# Substitutions in a minibinder against a DUF4280 protein

The target is a DUF4280 domain-containing protein from Bacteroidota.

Target sequence: MPHKLTEKAILLCDKGAKPSQLKVTSQTFSKAENKLIATEQDKQPEINIPSFGVCAVTKSKCSPAIIKWEKTTEKDTINNYKILTEDSTCKCTMGGKISVQNKGHSEKHEIV

Starting binder sequence: SNMSPAERAAARARLTPRVRAELEKLLPVQFKEFKEKNPGKSDAEVQKILDKLFREMVTAQVELEIDQ

The predicted pose of the binder on its target:
Amino acid sequence: MPHKLTEKAILLCDKGAKPSQLKVTSQTFSKAENKLIATEQDKQPEINIPSFGVCAVTKSKCSPAIIKWEKTTEKDTINNYKILTEDSTCKCTMGGKISVQNKGHSEKHEIV
Amino acid sequence: SNMSPAERAAARARLTPRVRAELEKLLPVQFKEFKEKNPGKSDAEVQKILDKLFREMVTAQVELEIDQ
Repeated sequence: MPHKLTEKAILLCDKGAKPSQLKVTSQTFSKAENKLIATEQDKQPEINIPSFGVCAVTKSKCSPAIIKWEKTTEKDTINNYKILTEDSTCKCTMGGKISVQNKGHSEKHEIV
Repeated sequence: SNMSPAERAAARARLTPRVRAELEKLLPVQFKEFKEKNPGKSDAEVQKILDKLFREMVTAQVELEIDQ
């Protein structure tokens, strides 16, 4: 079972120059380790998903315009929104695949 | 924009090692992802493409940071 994501999760784009840190705005009450749990509505560029730096497609600063999160929870929700997990991904309109490098809360998990 | 060519060159020299080092941490992930999306390309072809892209991205990211 993949674990839930929280704010401060580390995201990667396969077209980006640097990772970015997830910000949660979709809800303000449900937490894991005192950090807000992320939902499928946490998808706004620069608000929830900061820039990944220069984009390999455009060769200019990324502003990650996201269609939707995939591989969210199947049943568990917060405010009727599906929850993001370590397996969740999304694509930006430039074709970059965004995935989770770190879920945002304490875990002894090796990142390679 | 008000920076002289010499000042930009100095900033570029200062920033490039760090930007390169940061991008190098992402290279194994990017190689794996690119190969999975392009199973018909050999590892050598993938590496050559990624090396060129990497150099271009280092340059562009350094210029972005100079302009910030």

All structures and binding outcomes here were predicted from modelled complexes, not measured.

## 1. Q61D

Q61, on the binder's second helix, lay against target A17 and V54 and hydrogen-bonded to the V54 backbone. Aspartate here ranked far lower than the starting design. No reliable complex emerged, possibly because a charge is costly to bury between nonpolar residues.

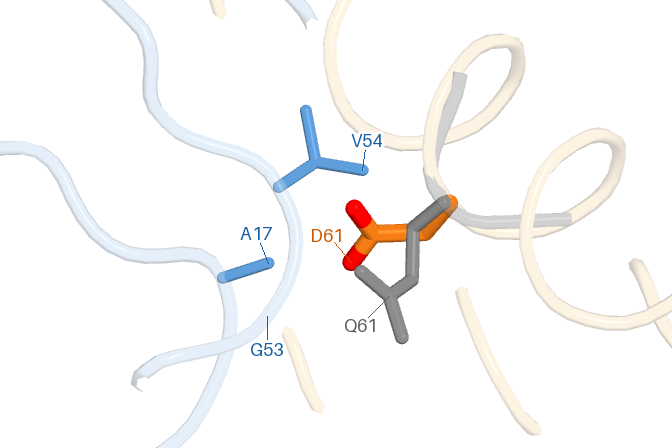
Q61D overlaid on the earlier pose near target A17, G53 and V54, with the old side chain gray, the new one orange and target residues blue. Here and below, any dashes link polar atoms that lie close in one sampled model; the discussion ignores those that don't recur across predictions.

## 2. M57N

Binder M57, a helical turn away, rested on target G16, A17 and A56. Asparagine was predicted to be strongly deleterious, and the binder could not be placed with confidence. A short polar amide probably cannot cover these small residues as methionine does.

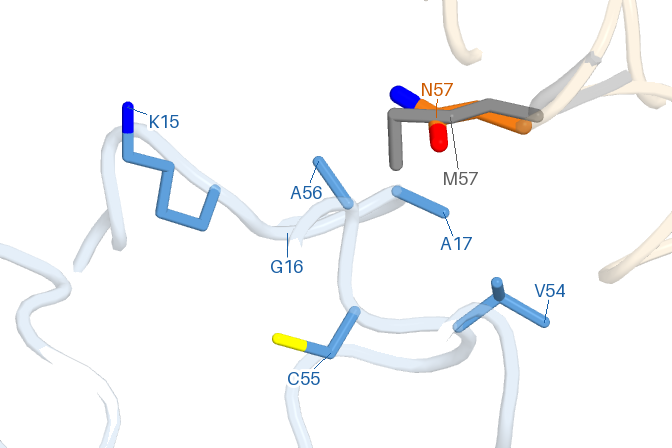
M57N superimposed on the earlier pose, beside target G16, A17 and A56.

## 3. Q68W

The binder's C-terminal Q68 only grazed target K61. Tryptophan was predicted to be neutral and was not kept. It packed against K61, but binder L26, Q30 and K37 lost interactions with target K18, G16 and D14, respectively, which may have offset the gain.

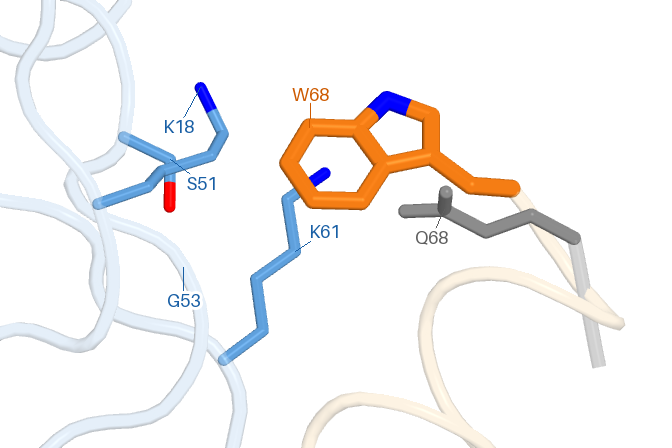
Q68W with target K18, S51, G53 and K61.

## 4. A60D

A60, on the binder's second helix, sat against target V54. The aspartate variant was far inferior by the score and had no dependable pose. Valine offers a carboxylate nothing in exchange for shedding water, a likely source of the penalty.

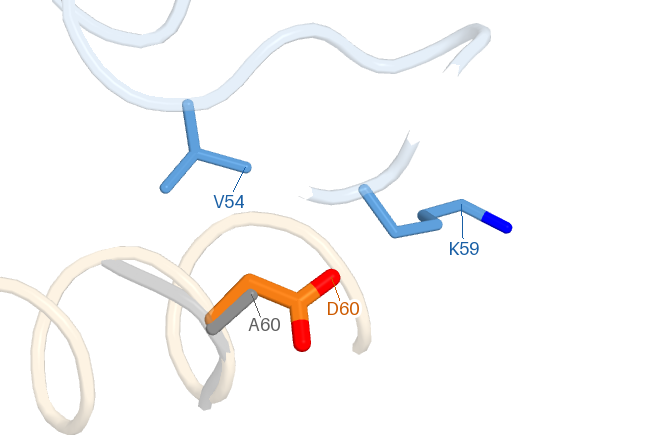
A60D overlaid on the earlier pose, near target V54 and K59.

## 5. Q61Y

Tyrosine replaced binder Q61, which touched target A17 and V54 and bonded to the latter's backbone. This variant greatly underperformed the starting design in silico. Its placement was uncertain, but a rigid ring may be too bulky for this space.

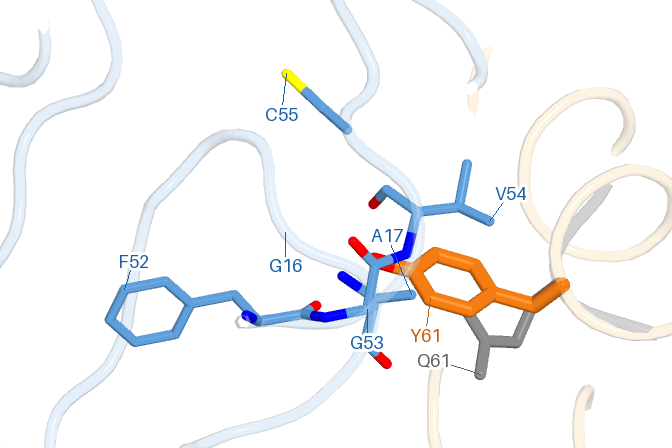
Q61Y set onto the earlier pose, among target A17, F52, G53 and V54.

## 6. E33W/M57I/Q61W

E33, on the binder's first helix, lay against the similarly charged target D14. Binder M57 covered target G16, A17 and A56, while Q61 met A17 and V54. Making all three hydrophobic was expected to hurt, and no trustworthy complex resulted. Any relief of charge repulsion may have been outweighed by poor fit, though no single substitution could be blamed.

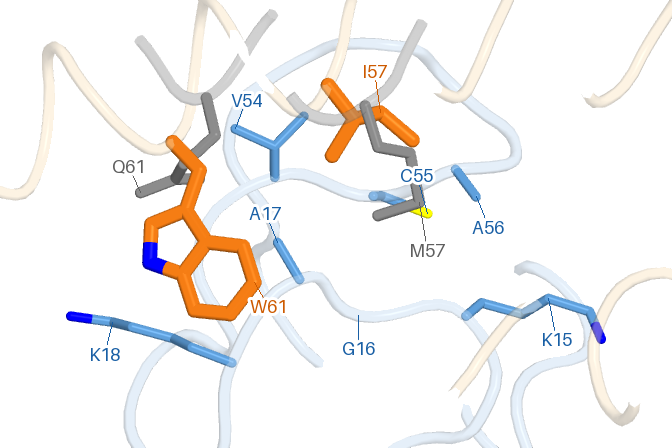
M57I and Q61W with target G16, A17, V54 and A56.

## 7. Q61S

Serine shortened the binder side chain that reached target A17 and the V54 backbone. The variant ranked about level with the starting design, which remained the working design. S61 only brushed A17 and V54, and binder M57 lost contact with target G16. The glutamine's hydrogen bond therefore seemed dispensable, suggesting that aspartate and tyrosine had suffered mainly from their charge and bulk.

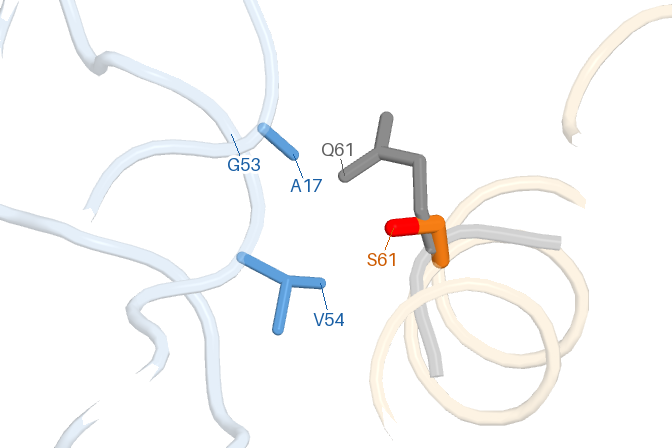
Q61S beside target A17, G53 and V54.

## 8. L53M/A60M/L64W

Along the binder's second helix, L53 touched target A56, A60 touched V54, and L64 spanned G53, V54 and K61. The three substitutions together were predicted to be neutral and were not retained.

M53 still met target A56, M60 reached K59 as well as V54, and W64 kept V54 and K61 but not G53. Binder Q30 and E33 gained contacts with target D14 and K97, respectively, while binder K32 approached the like charge of K97. Gains and losses may have cancelled.

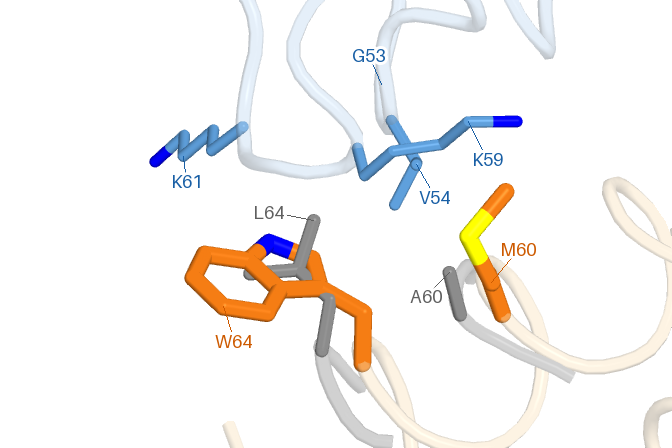
L64W and A60M with target G53, V54, K59 and K61.

## 9. Q30K/F34Q/A60G

On the binder's first helix, Q30 hydrogen-bonded to the backbone of target G16, and F34 had no consistent partner. On the second, A60 rested on target V54. The combination ranked higher and became the working design.

K30 bonded to the backbone of target C13, D14 and G16, while Q34 and G60 lightly touched target K15 and V54, respectively. Binder Q61 exchanged packing on target V54 for K18, and binder L53 and M57 lost target A56 and G16, respectively. Lysine's ammonium group suits a cluster of backbone carbonyls, a plausible source of the gain, but its contribution was not isolated.

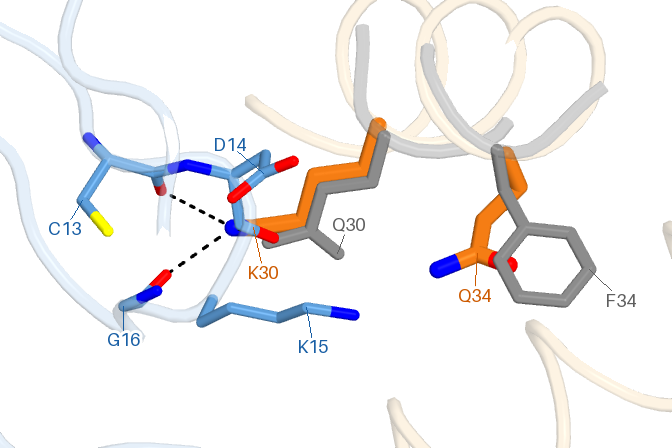
Q30K and F34Q beside target C13, D14, K15 and G16.

## 10. E56T

E56, on the binder's second helix, formed a salt bridge with target K59. Threonine was predicted to be beneficial and was carried forward.

T56 nestled against target A56 and K59, and binder M57 regained target G16. Farther away, binder E36 formed a salt bridge with target K97, and binder K37 bonded to the backbone of target G95. Compact packing may have been worth more than the original ion pair, since water competes strongly for surface charges.

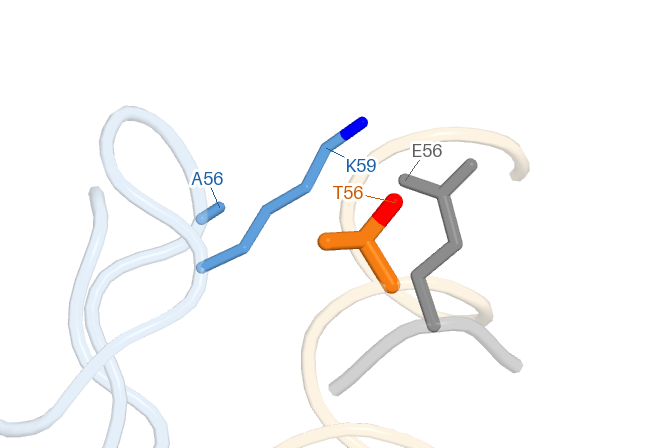
E56T with target A56 and K59.

## 11. K30V/E33F/E65I

In the working design, K30 bonded to the backbone of target C13, D14 and G16, E33 touched target D14 and bonded to S99, and E65 skimmed target K18. The triple substitution ranked far lower, with no credible pose. Valine cannot supply lysine's hydrogen bonds, which may have mattered, although the other changes could also have contributed.

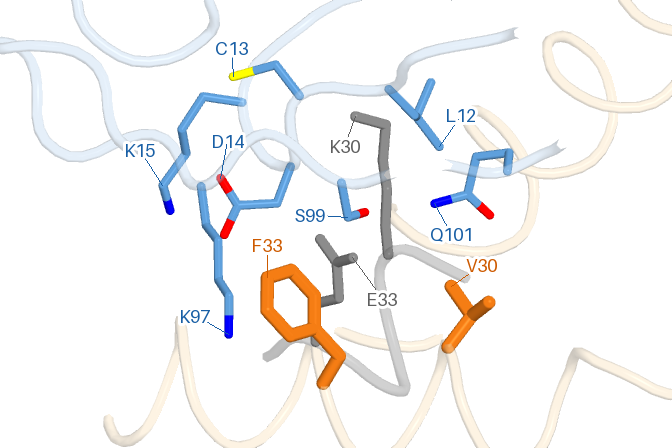
E33F and K30V near target L12, C13, D14 and S99.

## 12. K37Y

K37, on the binder's first helix, paired with target D14 and bonded to the G95 backbone, despite lying near the positive target K15. Tyrosine was expected to hurt severely. The complex was left uncertain, but losing the positive charge beside D14 probably cost more than easing repulsion from K15 saved.

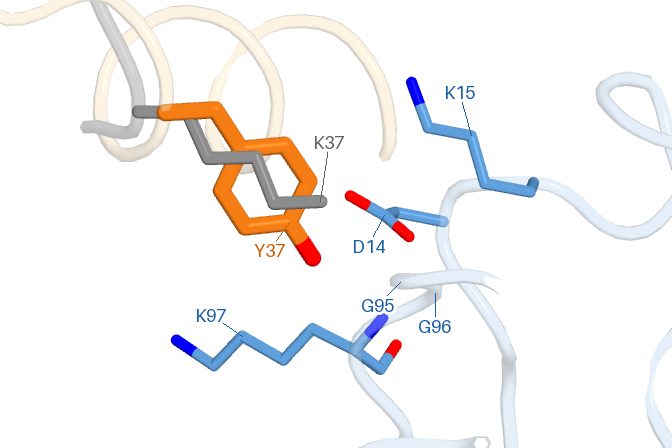
K37Y overlaid on the earlier pose, near target D14, K15, G95 and K97.

## 13. L53V/G60K/Q61V

Binder L53 now leaned on target K15, G60 scarcely met target V54, and Q61 contacted target A17, K18 and the V54 backbone. This variant was far inferior by the score and could not be positioned reliably. Valines are poor helix formers, and the lysine might repel target K59, but these effects could not be separated.

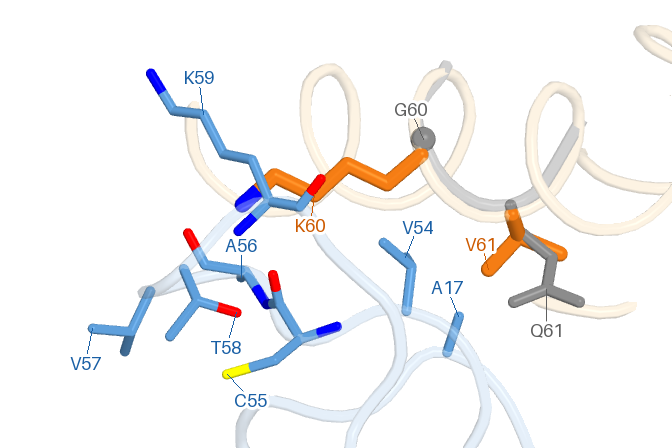
Q61V and G60K superimposed on the earlier pose, with target A17, V54 and K59.

## 14. E33M

Binder E33 lay against target D14 and hydrogen-bonded to target S99. Methionine outperformed it in silico by a wide margin and entered the working design.

M33 packed across target L12, C13 and D14. Binder K37 gained packing on target D14, as did L64 on V54, while binder E36 lost its salt bridge to target K97. Methionine probably helped by removing a negative charge beside D14 and fitting flexibly against the nonpolar part of the neighbouring strand.

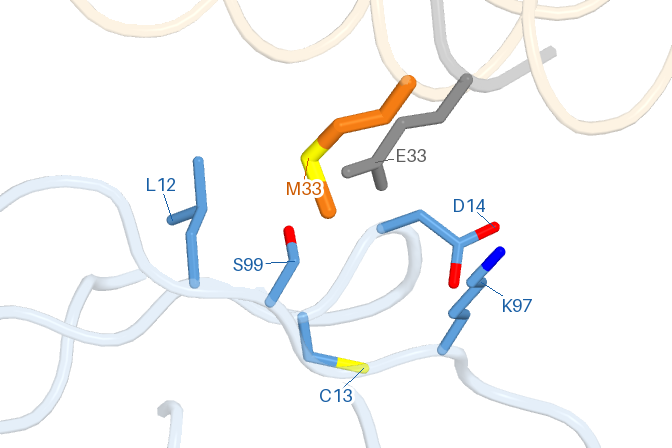
E33M among target L12, C13, D14, K97 and S99.

## 15. Q34F

Binder Q34 by now hydrogen-bonded to target D14. Restoring the starting phenylalanine was predicted to be deleterious. F34 rested on D14 without that bond, and binder K37 stopped packing there. This isolated change suggested that, in this background, the aspartate is better served by a hydrogen-bond donor than by a ring.

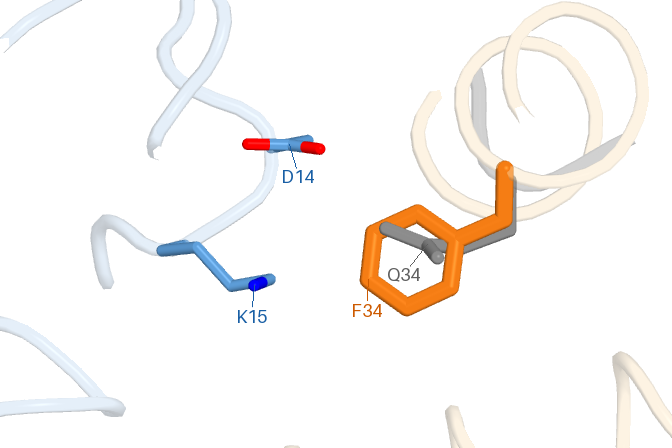
Q34F beside target D14 and K15.

## 16. Q61D

In the working design, Q61 touched target A17, K18 and V54 and bonded to the V54 backbone. Aspartate ranked lower. It kept A17 and formed a salt bridge with K18, but both it and binder L64 lost their hold on V54. The new ion pair apparently did not compensate for disturbing this nonpolar patch.

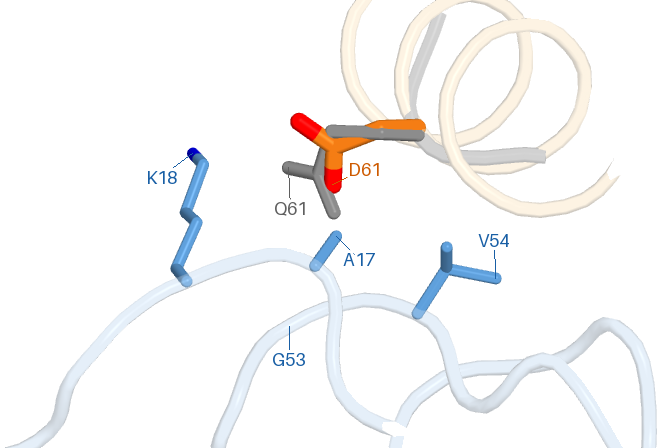
Q61D with target A17, K18, G53 and V54.

## 17. L23T/L26R/Q61F

On the binder's first helix, L23 covered target A17 and L26 covered target L12 and P19. Binder Q61 bridged target A17, K18 and V54. Replacing all three was predicted to be strongly deleterious, and no convincing pose emerged. Lost leucine packing and a bulky ring at 61 were both plausible causes.

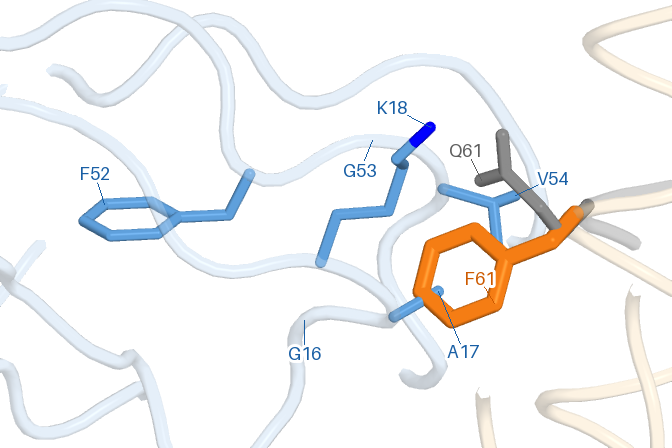
Q61F set onto the earlier pose, near target A17, K18, F52 and V54.

## 18. T56F

Binder T56 sat against target A56 and K59. Phenylalanine underperformed in silico, so threonine stayed. The ring kept both partners and reached target V54, but binder M57 lost A56. The larger side chain may have gained its contact at its neighbour's expense.

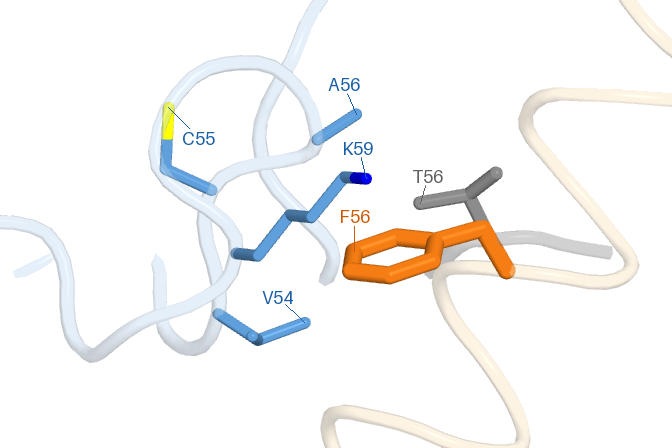
T56F with target V54, C55, A56 and K59.

## The resulting design and the target's preferences

The best design carried Q30K/E33M/F34Q/E56T/A60G. It ranked far higher than the start, and its interface was modelled with confidence.

Final binder sequence: SNMSPAERAAARARLTPRVRAELEKLLPVKFKMQKEKNPGKSDAEVQKILDKLFRTMVTGQVELEIDQ

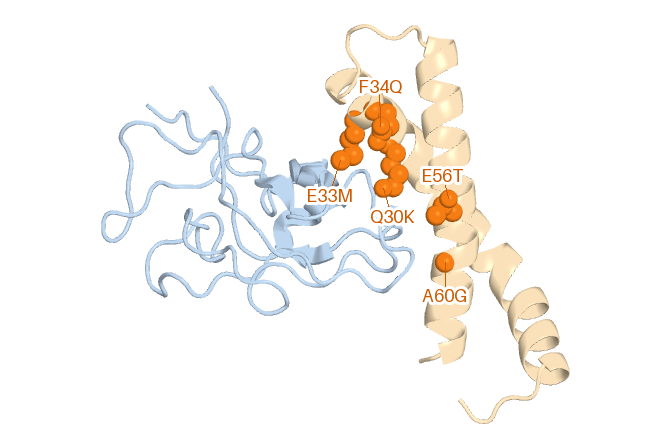
The whole final complex, with the target pale blue, the binder pale orange and side chains that differ from the start as orange spheres.

On the binder's first helix, the predictions favored nonpolar side chains next to hydrogen-bond donors. L23, L26, V29 and M33 together covered target L12, C13, A17 and P19, with flexible methionine at 33 giving the clearest single gain. Around target D14, they favored a donor at binder position 34 and lysine at 37. Binder K30 bonded to the backbone of target C13 and G16, although it was never tested alone.

On the second helix, they favored compact T56 against target A56 and K59, and hydrophobic M57 over target G16, A17 and A56, flanked by binder L53 and L64. Near target V54, they favored an uncharged residue at binder position 60 and a modest, neutral polar one at 61, where serine did about as well as glutamine.

The predictions argued against aspartate at binder position 60 or 61, glutamate at 33, asparagine at 57, and aromatic rings at 34, 37, 56 or 61. Extra bulk toward the binder's C-terminus brought no predicted benefit.